The surface that the binder covers is made of short strands, loops and helices, and it carries both hydrophobic and polar side chains. It belongs to a LIM zinc-binding domain-containing protein from Tylenchina, and the binder is an 81-residue minibinder.

Target sequence: MFGTAQDPAIVDCAICEKRVEHADKFVVEKEIIHKDCFKCALCGTRLQVGFCAMELSLYNRYGPRWYCSLICAHQPQAVKEAKLKEMGISVRQPKTKKEN

Starting binder: GRYYRFNYYSPVSGSYVRVFVPARLAEYRLRFVLRVEGRRVLPDVETESREAYREARRLLRRLGLRYRLRLVSKLPRASNQ

Here is the predicted structure of the unmutated complex.
């Protein structure tokens, strides 16, 4: 048996962390995601680039998430964070200063 | 289509919100300004161009967006990155 087969064209979705096939690939803000994962993290509606927004603090702590640009994006941060926790999304490793 | 990205500091969320808008709307030197009404945060759209005002109003109406659109004499902080 040969060693592990690797396919550099297969990457994990930045939102659901499952493999993204090339046909389902969508790139936004240098993140690779499934087309079907591009939904508002608060209300669940399907998003389009041009009608979406990110909250940068939550992006840093929980990974990339997008919101409806006109209402959900501007809700209090605590409301958006509570929804992420309800969905079982874990805080990523905190960004701590290691040196300098 | 083409899109423009810009950051607003939201006092309600306590962080920067990066908004993605259609390039057509961004071509008119528009500023999105947060207006707080109770527990809702609503974006207003400010512009200093009459043609941008008319086009933004038409676009917002087509999209069903109830933004308050304002024509101002000068946009504050128009080009900070």
């Amino acid at each position: 048996m040969f060693g592990t087969a690797q396919d550099p064209a297969i990457v994990d979705c930045a939102i659901c962390e499952k493999r993204v096939e090339h046909a389902d690939k969508f790139v936004v803000e240098k993140e690779i995601i499934h087309k079907d994962c591009f939904k508002c993290a608060l209300c669940g509606t399907r998003l389009q680039v041009g009608f979406c927004a990110m909250e940068l603090s939550l992006y840093n702590r929980y990974g990339p998430r997008w919101y409806c640009s006109l209402i959900c994006a501007h809700q209090p941060q605590a409301v958006k964070e509570a929804k992420l926790k309800e969905m079982g999304i874990s805080v990523r490793q905190p960004k701590t200063k290691k040196e300098n | 289509g083409r899109y423009y990205r810009f950051n607003y500091y939201s006092p309600v969320s306590g962080s920067y919100v990066r908004v993605f808008v259609p390039a057509r709307l961004a071509e008119y030197r528009l500023r999105f300004v947060l207006r707080v009404e109770g527990r809702r945060v609503l974006p207003d759209v400010e512009t200093e161009s009459r043609e941008a005002y008319r086009e933004a109003r038409r676009l917002l109406r087509r999209l069903g967006l109830r933004y308050r659109l304002r024509l101002v004499s000068k946009l504050p902080r128009a080009s900070n990155q």

Nothing here is measured: structures are predicted, and every effect reflects how a model rates the interface. Each trial is compared with the parent sequence, the best design up to that point. The starting binder is the initial parent, and the model cannot place it reliably on the target.

Trial 1 combines F20N and R29F, and the calculation disfavors the pair. The binder's second strand trades an aromatic ring for an amide, while its first helix trades a charge for a ring. Neither design docks convincingly, so contacts cannot explain the drop.

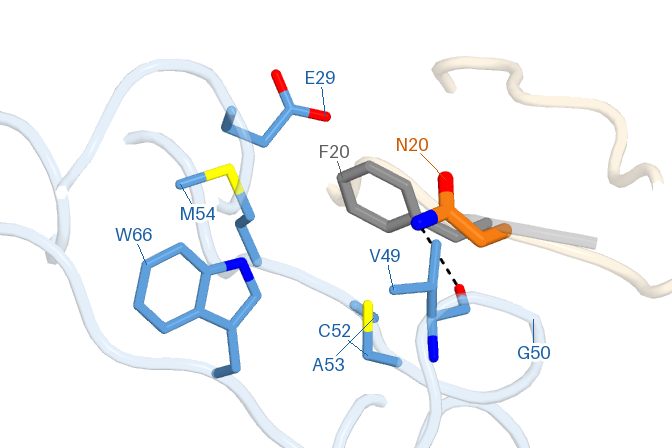
F20N near target Glu29, Gly50, Cys52 and Met54, with the old side chain gray, the new one orange and target residues blue. Only one of the repeated predictions is pictured each time, with dashes for its possible hydrogen bonds; the discussion ignores those that don't recur across predictions.

With V17Y and F20L in trial 2, computed binding goes down. The changes move aromatic bulk along the second strand, from position 20 to 17, and the pose stays uncertain.

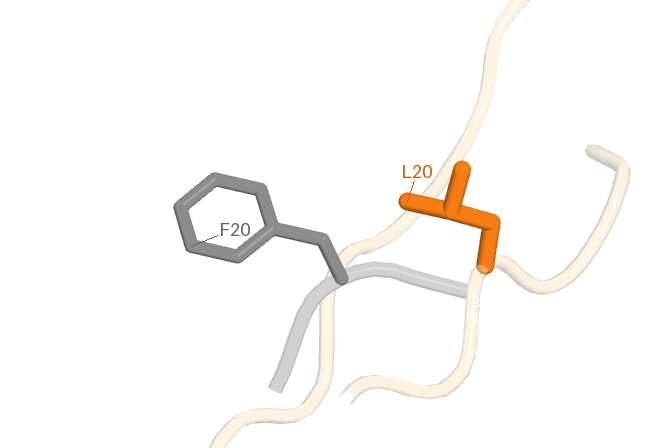
F20L, with the old binder laid onto the new pose and no target residue close enough to draw.

Trial 3 brings N7I and L34V, and the modelled interaction gets weaker. The first strand becomes more hydrophobic and the first helix gains a residue less suited to helices, but no dependable interface links either to the result.

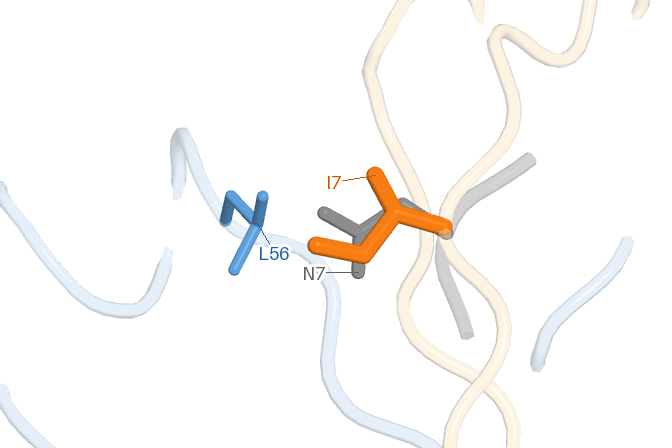
N7I beside target Leu56.

In trial 4, L34I and L63I leave computed binding about level. Each swaps a helical leucine for its isomer, and the binder remains without a settled position.

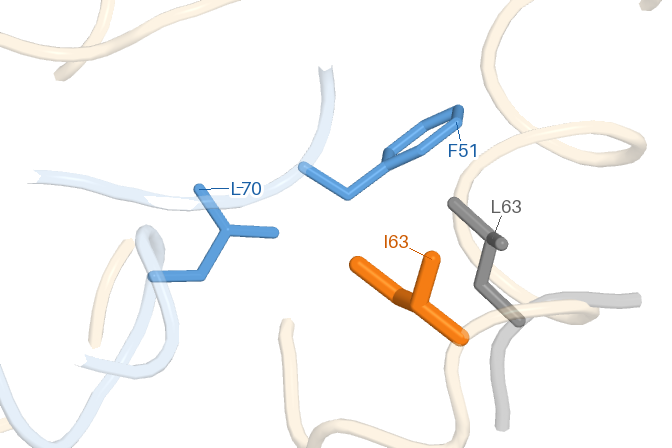
L63I with target Phe51 and Leu70, the old binder laid onto the new pose.

R5N and V17W, in trial 5, are disfavored by the calculation. The first strand loses a positive charge and the second gains a large ring, with no trustworthy contacts to show which matters.

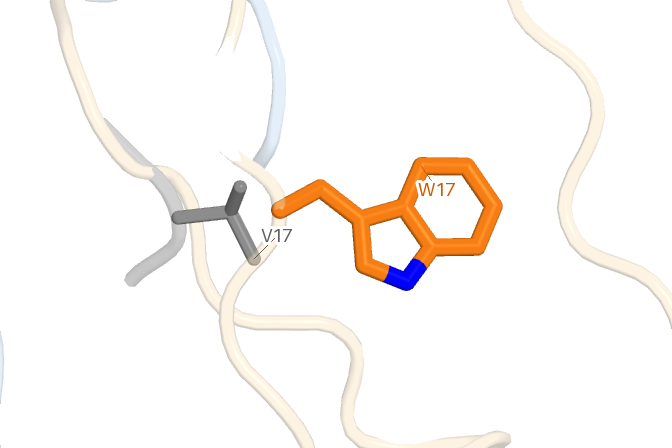
V17W, with the old binder laid onto the new pose and no target residue in drawing range.

Trial 6 makes Y16R and F20D, and computed binding falls. Charges replace two aromatic residues of the second strand, and the docking is still unresolved.

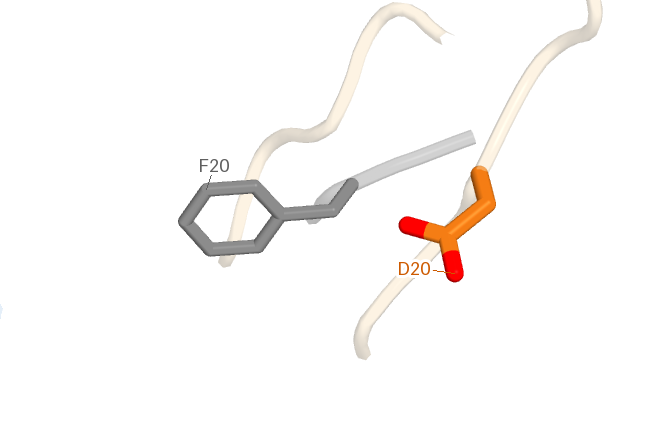
F20D, with the old binder laid onto the new pose and no target residue near enough to show.

For V17N and L65M in trial 7, the modelled interaction is essentially unchanged. An amide on the second strand and a flexible hydrophobic residue in a loop do not define a binding mode.

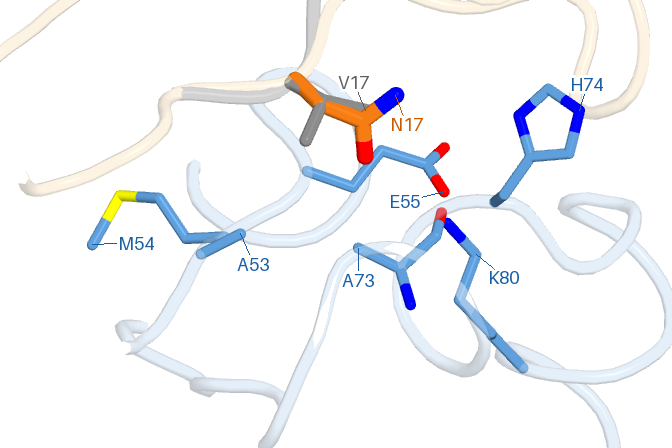
V17N near target Ala53, Met54, Glu55 and His74.

Trial 8 pairs R5Y with F20M, and the modelled interaction weakens. Both new strand residues are uncharged and could bury surface, but the placement is too doubtful to interpret.

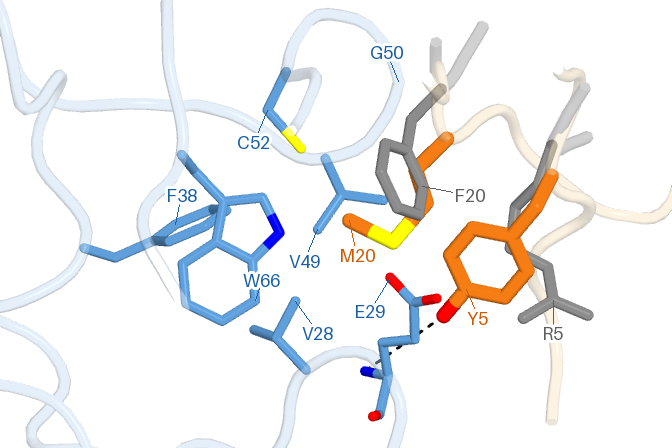
F20M and R5Y near target Glu29, Phe38, Val49 and Cys52.

L34G and Y67N, in trial 9, make little difference to computed binding. They remove hydrophobic bulk from the first helix and fourth strand. A tie between two poorly placed designs says little about whether that bulk is needed.

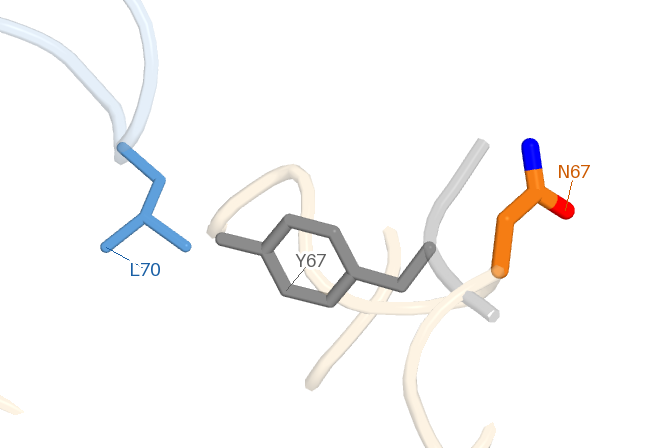
Y67N beside target Leu70.

Trial 10 introduces V19P and R40Y, which the calculation disfavors. Proline removes a backbone hydrogen-bond donor from the second strand and tyrosine replaces a loop charge, though an uncertain pose leaves the cause open. The starting binder is still the parent sequence.

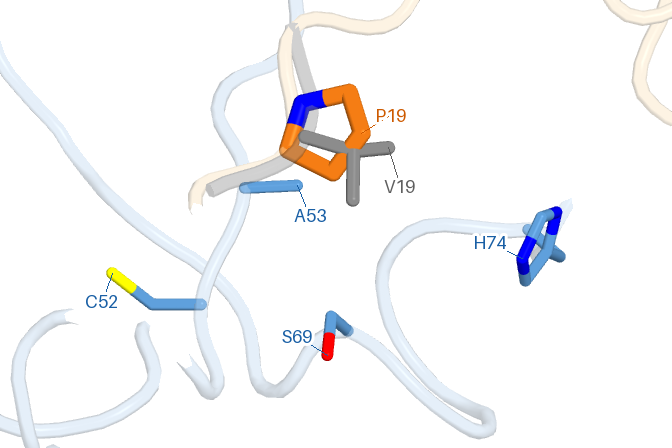
V19P near target Cys52, Ala53, Ser69 and His74.

With R29F and V36M in trial 11, computed binding goes up sharply. The binder now has a credible pose, in which Phe29 rests against target Leu70 and Met36 against target His74. The new residues lie two turns apart on one face of the binder's first helix and meet a helix of the target. A ring plausibly suits leucine better than a charged arginine does, and methionine reaches farther than valine. Phe29 did not suffice alongside Asn20 in trial 1, however, and Met36 is not tested alone, so the credit belongs to the pair. This variant becomes the parent sequence.

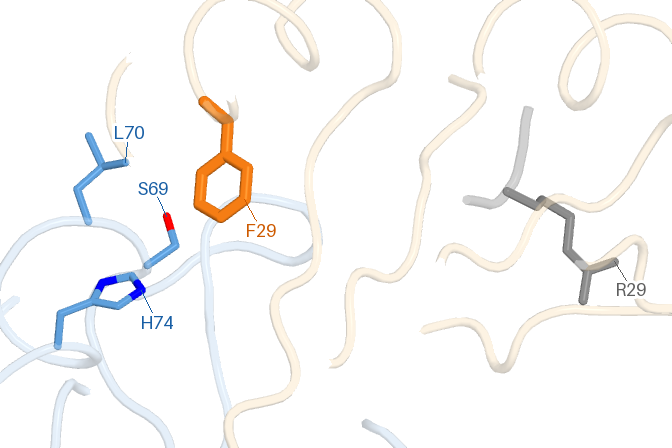
R29F with target Ser69, Leu70 and His74, the old binder laid onto the new pose.

Trial 12 makes S15W and V21Q, and the modelled interaction gets much weaker. In the parent, Ser15 sits against target Glu55 and Gln77, while Val21 grazes target Gly50. The variant loses its reliable pose altogether. Tryptophan may crowd a polar site, or glutamine may unsettle the far end of the second strand. Neither change is kept.

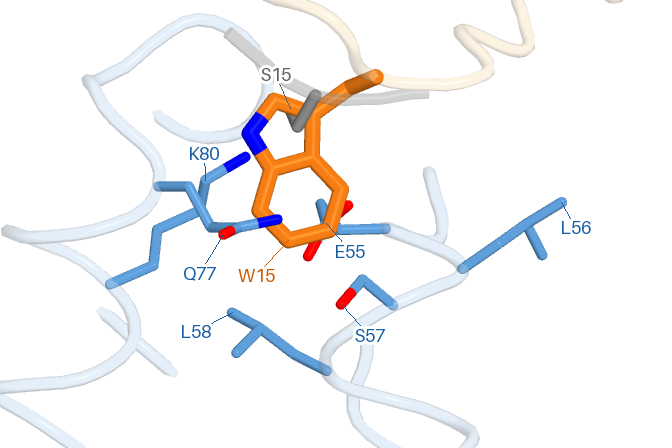
S15W near target Glu55, Leu56, Gln77 and Lys80, the variant laid onto the earlier design's pose.

S15N and Q81S, in trial 13, are strongly disfavored by the calculation. Asn15 keeps serine's neighbors and adds hydrogen bonds to target Lys80 and the backbone of target Gln75, while the backbone of binder Tyr16 bonds to target Glu55. At the binder's tail, however, Ser81 only brushes target His22, Lys25 and Val27, where Gln81 made a hydrogen bond to His22. Binder Ser13 also leaves target His74, and binder Phe20 leaves target Met54. The added bonds apparently fail to repay these losses, and the parent stands.

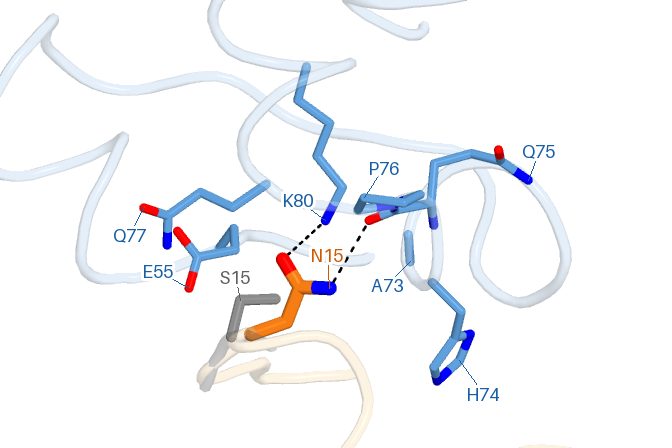
S15N among target Glu55, Gln75, Gln77 and Lys80.

Trial 14 combines Y8D and Y16F, and computed binding drops steeply. Tyr8, on the first strand, hydrogen-bonds to target His74, whereas the shorter Asp8 makes no lasting contact. Phe16 preserves tyrosine's backbone pairing and side-chain contact with target Leu56. Elsewhere, binder Ser13, Ser15 and Val19 lose their contacts with target His74, Gln77 and Ser69, respectively. Position 8 is the likelier cause, although it is not isolated, and both changes are dropped.

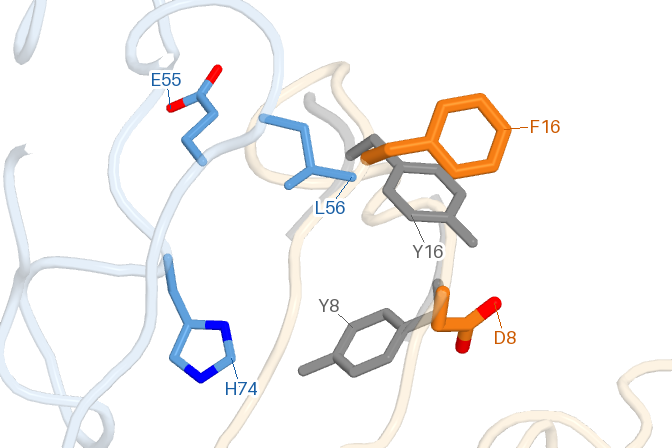
Y16F and Y8D with target Glu55, Leu56 and His74.

With V19A and F32Y in trial 15, the modelled interaction is far weaker. Val19 fits against target Ala53 and Ser69, which the smaller alanine only skims. On the first helix, Phe32 lies against target Leu70 and Ile71, but Tyr32 exchanges Ile71 for His74. Binder Tyr8 and Phe29 gain packing against His74 and Tyr28 against Leu70, while Ser13 and Ser15 slip from His74 and Gln77. This suggests that the helix shifts at the expense of the second strand and the loop before it. The parent is retained.

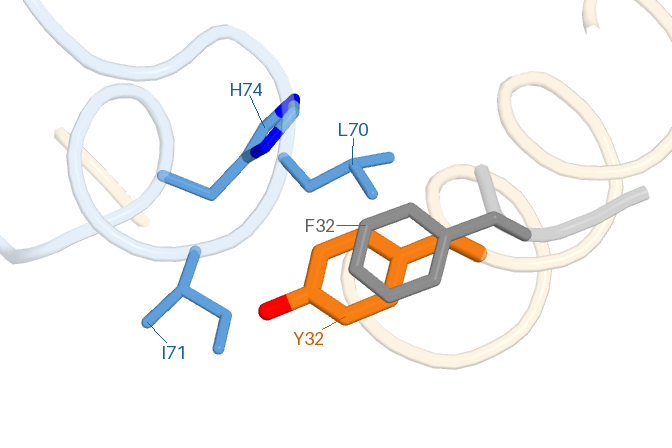
F32Y with target Leu70, Ile71 and His74.

Trial 16 tests Y16R and R24M, and computed binding holds roughly steady. Arg16 pairs with the backbone of target Leu56 and lies against that residue, as tyrosine does, so a ring seems unnecessary here. Met24 gives up arginine's marginal contact with target Phe51, and binder Phe20 gains a backbone hydrogen bond to Phe51. The parent sequence stays the same.

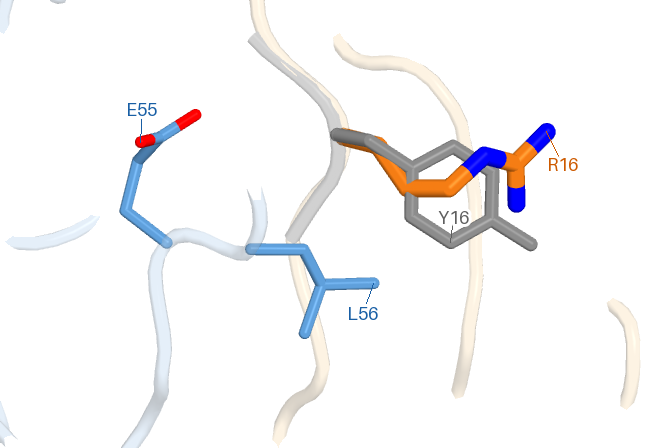
Y16R beside target Glu55 and Leu56.

Y16L and F20N, in trial 17, are strongly favored by the calculation. Leu16 maintains the existing contacts with target Leu56. Phe20 had spread its ring across target Glu29, Gly50, Cys52 and Met54. Asn20 keeps the Gly50 contact and the backbone pairing with Cys52, adds a hydrogen bond to the backbone of target Val49, and bonds through its own backbone to target Ser69. Binder Val21 now pairs with the backbone of Gly50, and binder Tyr28 reaches target Leu70.

A small amide may let the second strand settle closer to the target's exposed backbone, though Leu16 could share the credit. F20N was also part of the disfavored pair in trial 1, so its value probably depends on context, such as a helix already docked. Both changes enter the parent sequence.

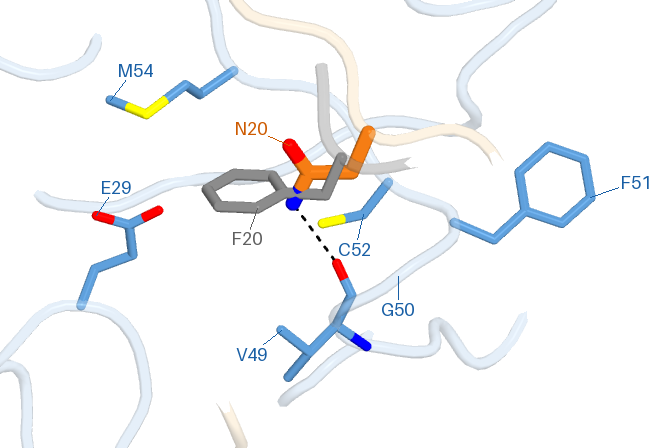
F20N among target Val49, Gly50, Phe51 and Cys52.

Trial 18 makes N7T and P43F, and the modelled interaction gets stronger. Thr7 lightly touches target Leu56, where asparagine had no stable contact, and position 43 holds no steady contact in either form. These contacts hardly explain the gain. Both residues sit in strands, which threonine and phenylalanine suit better than asparagine and proline, so a steadier binder fold is one possibility. Both are carried forward.

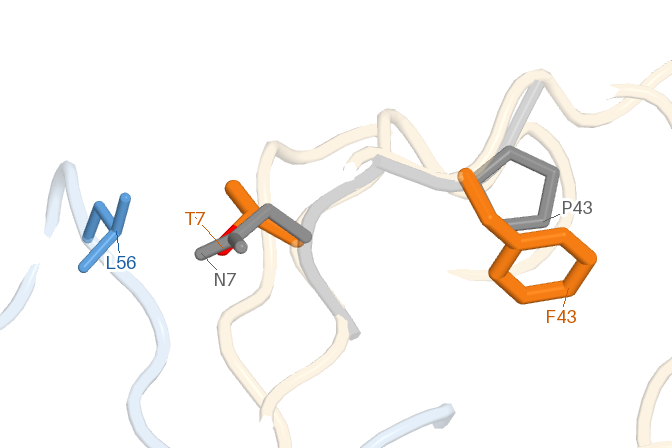
N7T and P43F, with target Leu56.

With Y3T and F29N in trial 19, computed binding goes down sharply. In the parent, Tyr3 covers target Gly50 and Phe29 meets target Leu70. With smaller polar residues at both sites, the model can no longer place the binder with confidence. This fits a need for nonpolar contact at one or both, and the variant is set aside.

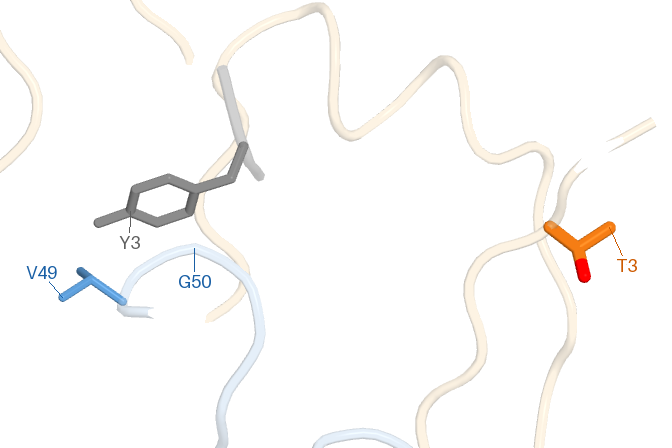
Y3T near target Val49 and Gly50, the variant laid onto the earlier design's pose.

The best design overall comes from trial 18 and carries N7T, Y16L, F20N, R29F, V36M and P43F. Its modelled interface is confident, and its computed binding is far above that of the start.

Final binder: GRYYRFTYYSPVSGSLVRVNVPARLAEYFLRFVLRMEGRRVLFDVETESREAYREARRLLRRLGLRYRLRLVSKLPRASNQ

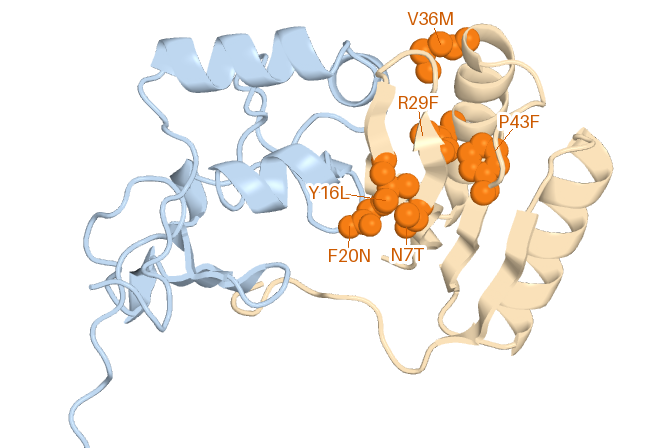
The final complex, with the target pale blue, the binder pale orange and side chains that differ from the start as orange spheres.

For this target, the predictions favor a binder strand running along target Gly50 to Leu56, with backbone hydrogen bonds from binder Leu16, Arg18, Asn20 and Val21. Position 16 accepts varied side chains, while the best design has valine at 19 and a small amide at 20. Beside the strand, they favor a hydrophobic helix face: binder Leu25 on target Phe51, Tyr28, Phe29 and Phe32 around target Leu70, and Met36 on target His74. Binder Tyr3 covers target Gly50, and polar contacts complete the site, with binder Tyr8 bonded to target His74, Ser15 to target Glu55 and Arg5 salt-bridged to target Glu29.

The predictions argue against enlarging Ser15, shrinking Val19, adding a hydroxyl to Phe32, or putting short polar residues at 3, 8 or 29. Each warning rests on paired changes, so none is individually established. Binder Ser13 also loses target His74 in several strongly disfavored variants, which makes that contact worth preserving.